# An antibody against a Tox-HNH-HHH domain

Let's begin with the surface our antibody covers: a stretch of loop carrying both charged side chains and prolines, flanked by helices and a little strand. It belongs to a Tox-HNH-HHH domain-containing protein from Enterobacterales, and we may be seeing just one domain of it.

Here is the target: MPRGNNPYQTRINPKFPNRPDPEYSIDTSTFTKGKTTANGGIRNNQEFWQQWKDLQPDSLSKSNSYRINELGLSPKIDEQWIKMFPEHANYKGDTIIHHHVDFGRYAIPVPSSTHVGSGGVWHTK

And here is the starting antibody Fv: VH: QVQLVQSGAEVKKPGSSVKVSCKVSGGSFNSGYINWVRQAPGQGLEWMGRIIPSRSITNYAQKFQGRVTITADESTSTAYMELSSLRSEDTAVYYCARRQGPGRIRIWGQGTMVTVSS VL: DIQMTQSPSSLSASVGDRVTITCQASQDINIWLNWYQHKPGKAPNLLISDASILQTGVPSRFSGSGSGTHFTFTISSLQPEDIATYYCQHLSVSGTWTFGQGTKLEIK

Predicted structure:
């Protein structure tokens, strides 16, 4: 059984440094390759960032676009990202990871340091 | 600055369909989502559905599933909402809306009055 | 499905009054609740995002607070131009919108 936790539930103070923005979620059930999650999502970092690039091109600098398209790497939190996500300003330089929510069907971009310390808040298991 | 311009008011008979347009100007058509919301007289705001134009992926509110079709035409930068099998209770002002900037839903079309009467 | 219940459905207050509107969510939605102002003949206007973040250009007399299931919207000193219907709204991770039923605010 999943933990039963609401994926919106916060574990820490009202500053919410690790909160997702649900409006920028991507439905990963449409991905073509990767391991499945409990709610039919598919784990694929490359497909996440390709869809993100199409959905929110203004969030990505030339440097981050190069990382995604040419190097196959996740983008980093930089000034252009922060214009779109000012709540990530304290995480400049972090890698931006895709994080599965809603029992794994949807994924959102979060700073890497918020993911490492947040444990089961974002995952079903 | 992004603007959403909707088609004009329509008067429709019960059982027919209406197709409302929403043209995006002053910005990228494919950036983000286009949502549709209506308000019937004396009622609250009601979300109908959305489209992700770059992928032509739609989500519909359960109430409208089967009657609403939302589409996007990238070549004209225009989204459409079609509501079929119209009834008098579908008389409402219909809005399109999209996100502008970080965390904000601030861009709305001017609204389209659709009147369904015999 | 998440339900949003506003209270009160309508209220009447005098210029200068403090006005409070509440919104209850049927399950924990963290801080992902917005407040809209809707005046007749105009499109809805976003005032507060993410429970408490005042939007650019919105007067400081408007504020919001709360998390989880209980949210509060406040006008610290009611002005004549604040006559409107106010809605709370939640945006789900699946991208669906849910509005409260609205609170109609009138001047005495």
């Amino acid at each position: 059984m999943p933990r039963g936790n609401n994926p919106y539930q916060t574990r820490i103070n009202p500053k919410f440094p690790n909160r997702p923005d649900p409006e920028y979620s991507i439905d990963t059930s449409t991905f073509t390759k990767g391991k499945t999650t409990a709610n039919g999502g598919i784990r694929n970092n490359q497909e996440f960032w390709q869809q993100w690039k199409d959905l929110q091109p203004d969030s990505l600098s030339k440097s981050n676009s190069y990382r995604i398209n040419e190097l196959g790497l996740s983008p980093k939190i930089d000034e252009q990202w922060i214009k779109m996500f000012p709540e990530h300003a304290n995480y400049k330089g972090d890698t931006i990871i895709h994080h599965h929510v809603d029992f794994g069907r949807y994924a959102i971009p979060v700073p890497s340091s918020t993911h490492v310390g947040s444990g089961g808040v974002w995952h079903t298991k | 600055q992004v603007q959403l311009v909707q088609s004009g008011a329509e008067v429709k008979k019960p059982g027919s369909s209406v197709k409302v347009s929403c043209k995006v100007s002053g910005g990228s058509f494919n950036s983000g989502y286009i949502n549709w919301v209506r308000q019937a007289p004396g009622q609250g705001l009601e979300w109908m559905g959305r489209i992700i134009p770059s992928r032509s992926i739609t989500n519909y509110a359960q109430k409208f599933q089967g009657r609403v079709t939302i589409t996007a035409d990238e070549s004209t930068s225009t989204a459409y909402m079609e509501l079929s099998s119209l009834r008098s209770e579908d008389t409402a002002v219909y809005y399109c809306a999209r996100r502008q900037g970080p965390g904000r839903i601030r861009i709305w079309g001017q609204g389209t009055m659709v009147t369904v009467s015999s | 499905d998440i339900q949003m219940t506003q209270s009160p459905s309508s209220l009447s207050a005098s210029v200068g009054d403090r006005v409070t509107i509440t919104c209850q969510a049927s399950q924990d939605i963290n801080i992902w609740l917005n407040w809209y102002q809707h005046k007749p003949g105009k499109a809805p206007n976003l005032l507060i995002s993410d429970a408490s973040i005042l939007q650019t250009g919105v007067p400081s007399r408007f504020s919001g607070s709360g998390s989880g299931t209980h949210f509060t919207f406040t006008i610290s000193s009611l002005q004549p131009e604040d006559i409107a219907t106010y809605y709370c709204q939640h945006l789900s991770v699946s991208g669906t919108w849910t509005f409260g039923q609205g609170t109609k605010l009138e001047i005495k």

Every structure and binding change you'll see is computed, with nothing measured at the bench. H: and L: mark the antibody's heavy and light chains, each numbered sequentially, and unprefixed residues are the target's. Each variant is built on the best design so far, the incumbent, and compared with it.

## The third heavy-chain loop

We start with H:arginine 99 to aspartate, together with L:serine 92 to glutamine. What this pair does, basically, is cut predicted binding sharply. H:Arg99 forms salt bridges with Asp21 and Glu23 and lies against Tyr24, while L:Ser92 only grazes the target. The variant has no reliable pose, but an acid facing acids is the natural suspect.

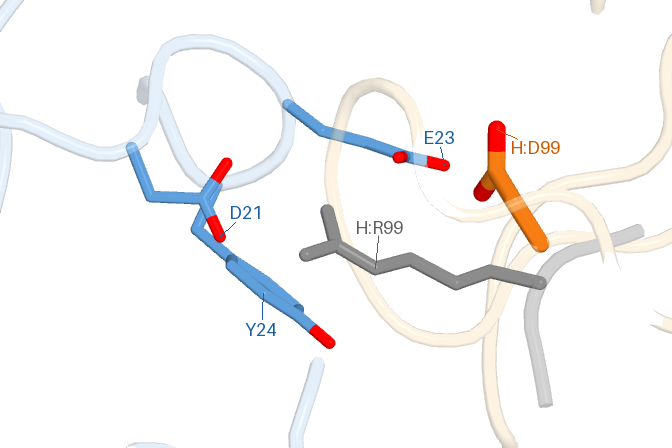
H:arginine 99 to aspartate, overlaid on the earlier pose near Asp21, Glu23 and Tyr24, with the old side chain gray, the new one orange and target residues blue. Here and below, any dashes link polar atoms that lie close in one sampled model; a bond that most other predictions lack is treated as absent in the text.

Under H:proline 102 to tryptophan, interaction with the target is predicted to be strongly disfavoured. The proline rests on Met84, and its replacement leaves no trustworthy pose. Perhaps the indole is too bulky, or the loop needs proline's stiffness.

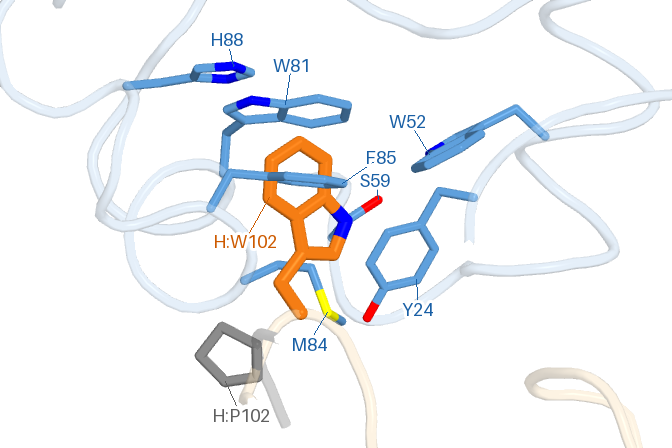
H:proline 102 to tryptophan, overlaid on the earlier pose near Tyr24, Trp81, Met84 and Phe85.

Against the incumbent, H:arginine 99 to alanine is predicted to leave a far poorer binder. Again no pose is dependable. Alanine brings no repelling charge, so simply losing the arginine's grip on Asp21 and Glu23 appears to be enough.

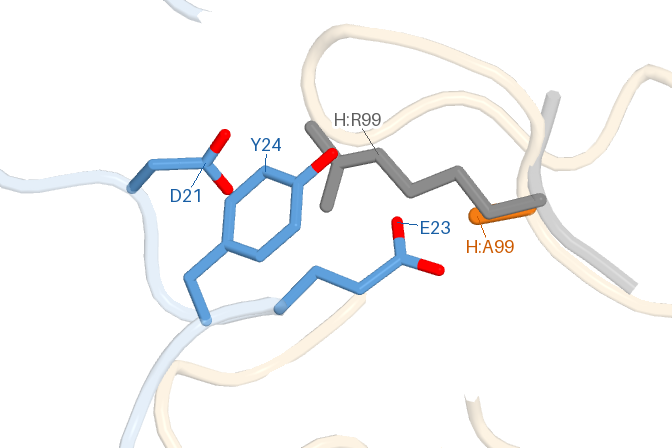
H:arginine 99 to alanine, overlaid on the earlier pose beside Asp21, Glu23 and Tyr24.

For H:arginine 106 to tyrosine, the affinity forecast is an improvement. This arginine has no steady partner, whereas tyrosine both leans on Glu23 and hydrogen-bonds to it, a plausible source of the gain. The pose also shifts, letting the H:Ser31 backbone bond to Gln56. This becomes our incumbent.

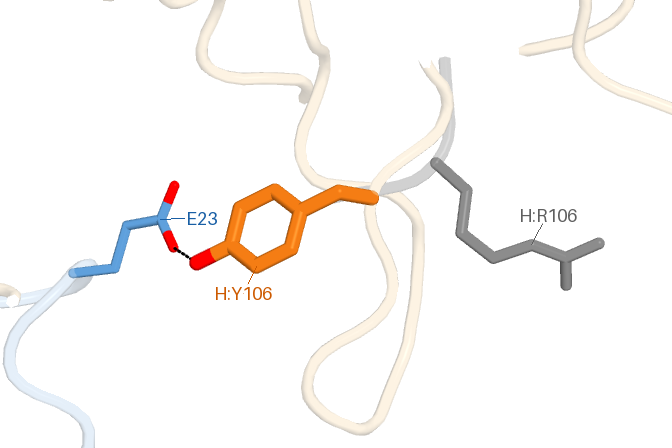
H:arginine 106 to tyrosine, with Glu23.

## Around Leu55 and Arg19

Take H:serine 31 to leucine with H:proline 102 to leucine. What they do to modelled binding is weaken it greatly. The bond to Gln56 disappears, and H:Leu102 merely brushes Tyr24 and Met84, where proline sits against Met84 and Pro86. As the pose moves, H:Tyr106 also stops packing against Glu23. Either mutation could be responsible.

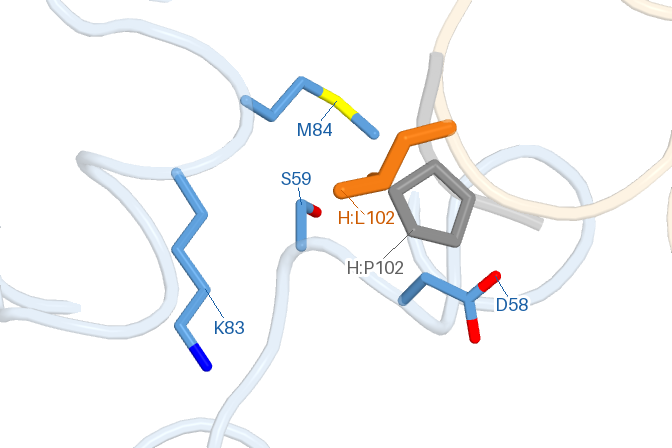
H:proline 102 to leucine, with the old binder overlaid on the new pose near Lys83 and Met84.

With L:tryptophan 32 to tyrosine installed, we expect an inferior binder. Tryptophan spreads over Tyr8, Pro20 and Pro22; the smaller ring keeps Tyr8 and Pro20 but misses Pro22. Hydrogen bonds come and go elsewhere, yet the simplest reading is that this patch prefers the broader ring.

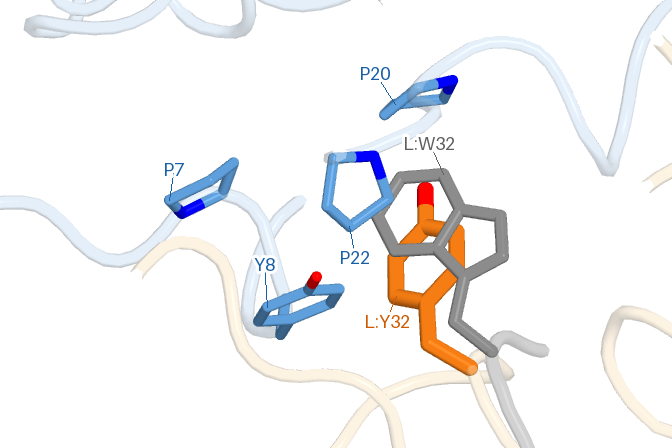
L:tryptophan 32 to tyrosine, among Pro7, Tyr8, Pro20 and Pro22.

Now L:isoleucine 53 to methionine, plus L:leucine 91 to threonine. What they basically do is lower predicted binding a great deal. Methionine gives up isoleucine's contact with Arg19. Threonine still touches Glu23, though with less hydrocarbon to offer. Poorer packing may explain it, but we can't apportion the loss.

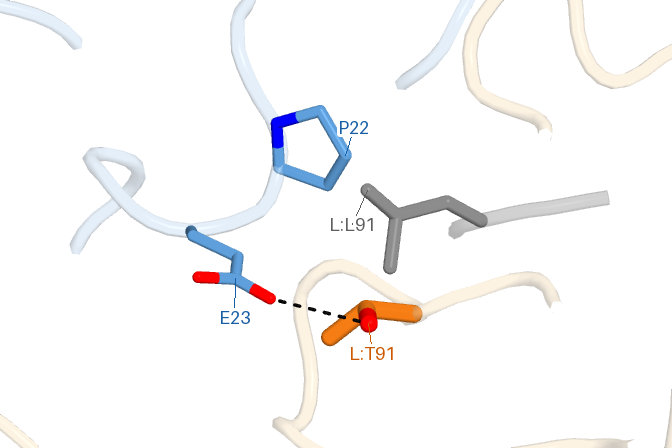
L:leucine 91 to threonine, beside Pro22 and Glu23.

Under H:serine 31 to asparagine and L:isoleucine 31 to aspartate, the modelled interaction is favoured. Isoleucine only lies against Arg19, while aspartate answers its charge with a salt bridge. The asparagine trades the bond to Gln56 for glancing contacts, and in the shifted pose H:Arg99 loses its bridge to Glu23. The new charge pair is the tempting explanation, though it isn't tested alone. Both mutations go forward.

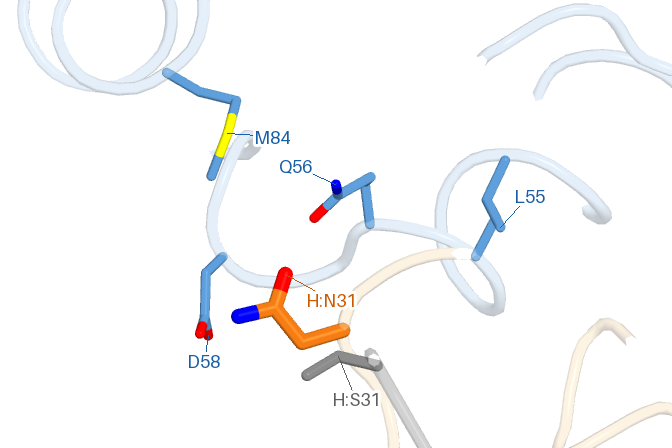
H:serine 31 to asparagine, near Leu55, Gln56, Asp58 and Met84.

## The helical patch and the light-chain edge

Against this incumbent, H:arginine 55 to tyrosine with L:aspartate 28 to tyrosine is predicted to make a much poorer binder. H:Tyr55 keeps the packing on Gln51 and Asp54 and adds Leu55, but the salt bridge to Asp54 becomes a hydrogen bond. L:Tyr28 just skims Tyr8, where aspartate has no steady contact. The pose shifts too, and the lost charge pair is one likely cost.

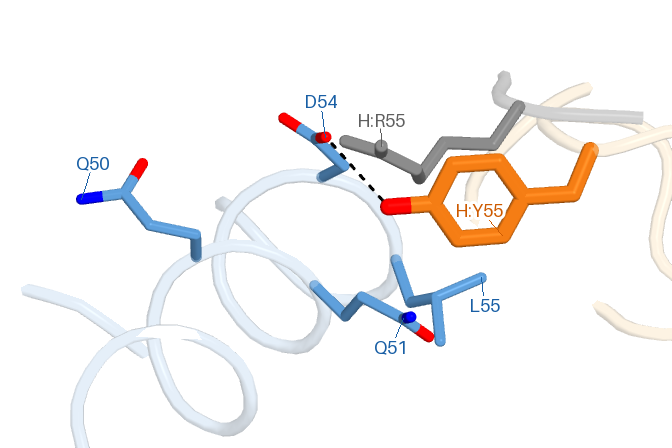
H:arginine 55 to tyrosine, with Gln50, Gln51, Asp54 and Leu55.

For L:aspartate 31 to tyrosine and L:serine 94 to tryptophan, the affinity forecast is a steep decline. The bridge to Arg19 dwindles to a faint touch. Tryptophan meets the target's Tyr106 just as serine does, while neighbouring L:Val93 loses its backbone bond to Ser25. This fits Arg19 preferring an acid, although the tryptophan's bulk may also hurt.

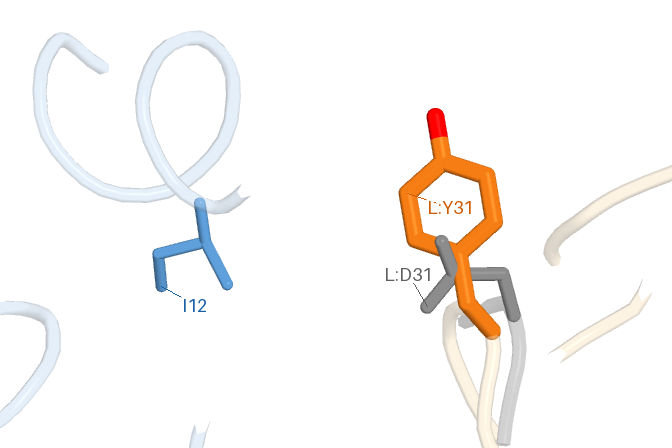
L:aspartate 31 to tyrosine, with the old binder overlaid on the new pose and Ile12 drawn.

Consider H:serine 28 to methionine and H:glycine 32 to leucine. What they do to predicted binding is weaken it badly. At H:28, either side chain hardly reaches Asp58. The glycine makes a backbone-to-backbone hydrogen bond with Leu55; leucine loses it and settles against Tyr24 as the pose moves. That exchange may be the trouble.

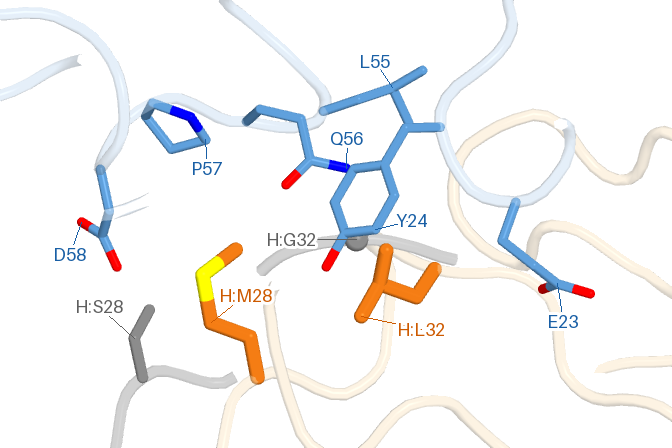
H:glycine 32 to leucine and H:serine 28 to methionine, with Tyr24, Leu55, Gln56 and Asp58.

With H:glycine 32 to arginine and H:isoleucine 34 to threonine installed, we expect a superior binder. The same backbone bond goes, so it is apparently dispensable. This time the long polar side chain hydrogen-bonds to Gln56, and the shifted pose lets H:Asn31 bond to the backbone of Asp54 and Leu55. That polar network may be the benefit. Neither residue at H:34 has a steady target contact, though an indirect effect is possible. We carry both mutations forward.

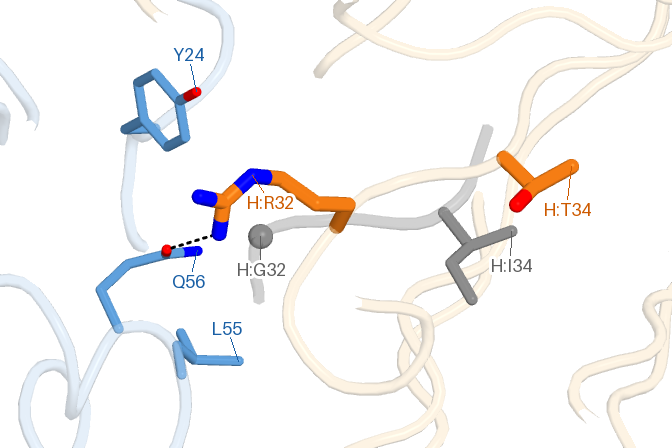
H:glycine 32 to arginine and H:isoleucine 34 to threonine, with Tyr24, Leu55 and Gln56.

What L:asparagine 30 to serine does, basically, is leave predicted binding about where it is. Neither side chain holds on to the target, so there seems little to gain or lose. The incumbent stays.

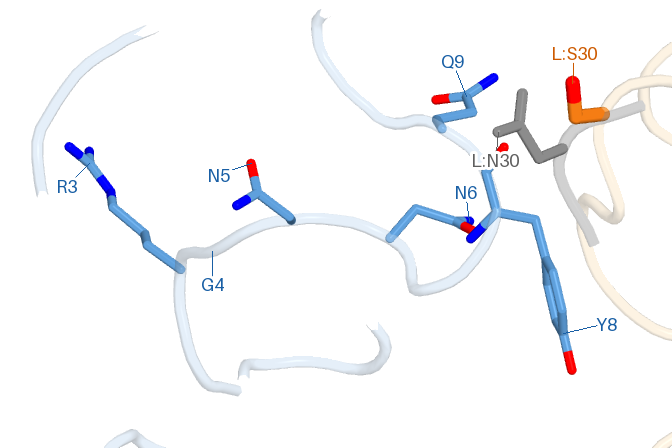
L:asparagine 30 to serine, near Asn5, Asn6, Tyr8 and Gln9.

## Across the heavy-chain loops

Under H:arginine 32 to tyrosine with H:arginine 99 to glutamine, the modelled interaction is heavily disfavoured. These arginines serve Gln56 and the Asp21–Glu23 pair respectively, and without them no credible pose emerges. Glutamine is polar but uncharged, so the result echoes our earlier changes at H:99, though the tyrosine may contribute.

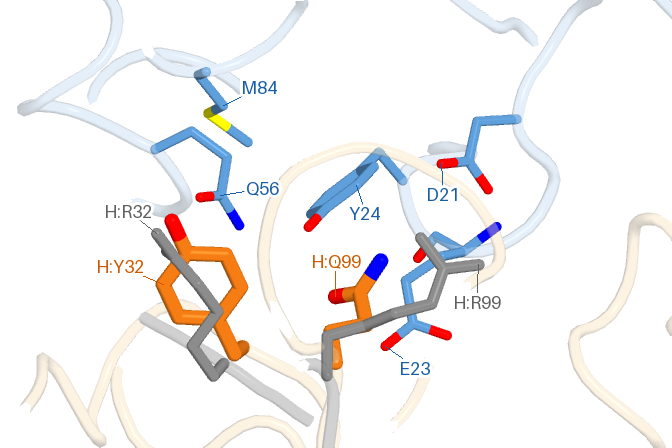
H:arginine 99 to glutamine and H:arginine 32 to tyrosine, overlaid on the earlier pose near Asp21, Glu23, Tyr24 and Gln56.

Against the incumbent, H:serine 54 to histidine with H:arginine 104 to isoleucine is predicted to give a poorer binder. Histidine packs against Asp54 and Leu55 but drops serine's bond to the Asp54 backbone. Isoleucine finds Arg11, giving up arginine's salt bridges with Asp21 and Glu87 and its bond to the Arg19 backbone. The pose shifts, and the new packing probably fails to repay those polar losses.

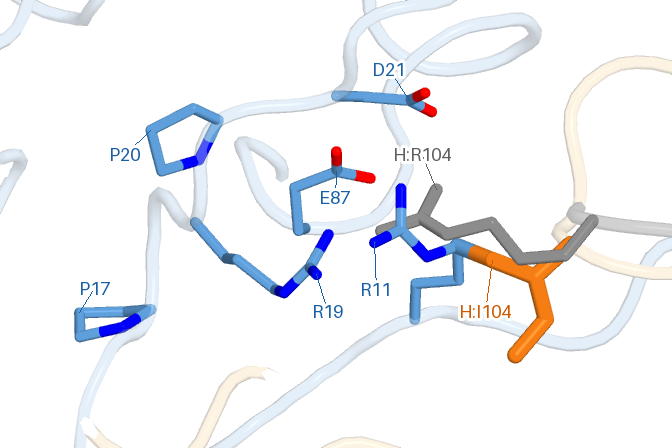
H:arginine 104 to isoleucine, with Arg11, Arg19, Asp21 and Glu87.

## What this surface asks for

Our best design, then, carries H:Asn31, H:Arg32, H:Thr34, H:Tyr106 and L:Asp31. It is predicted to bind far better than the start, with a confidently modelled interface.

Here is its sequence: VH: QVQLVQSGAEVKKPGSSVKVSCKVSGGSFNNRYTNWVRQAPGQGLEWMGRIIPSRSITNYAQKFQGRVTITADESTSTAYMELSSLRSEDTAVYYCARRQGPGRIYIWGQGTMVTVSS VL: DIQMTQSPSSLSASVGDRVTITCQASQDINDWLNWYQHKPGKAPNLLISDASILQTGVPSRFSGSGSGTHFTFTISSLQPEDIATYYCQHLSVSGTWTFGQGTKLEIK

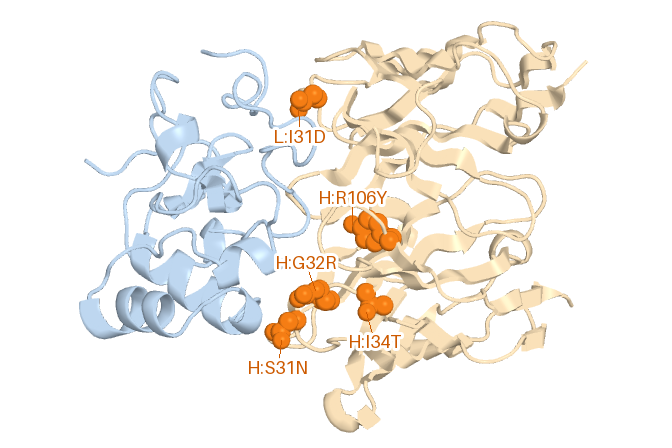
The whole final complex, with the target pale blue, the binder pale orange and side chains that differ from the start as orange spheres.

Above all, the predictions favour matching charges. Keep arginine at H:99 for Asp21 and Glu23, with tyrosine at H:106 also engaging Glu23. Arginines at H:104 and H:55, facing Asp21 and Glu87 and facing Asp54, look useful too, as does aspartate at L:31 opposite Arg19, though that evidence comes from paired mutations.

Along Asp54 to Gln56, the predictions lean toward hydrogen-bonding side chains: asparagine at H:31, arginine at H:32 and serine at H:54. For packing, they favour proline at H:102 near Pro86, leucine at L:91 over Pro22 and Glu23, and tryptophan at L:32, which ends up against Val101. L:Val93, never varied, bonds to Ser25 and packs against Pro22 and the strand residues.

What they advise against is removing the charge at H:99, putting bulk at H:102, or trading a salt bridge for an aromatic or greasy side chain.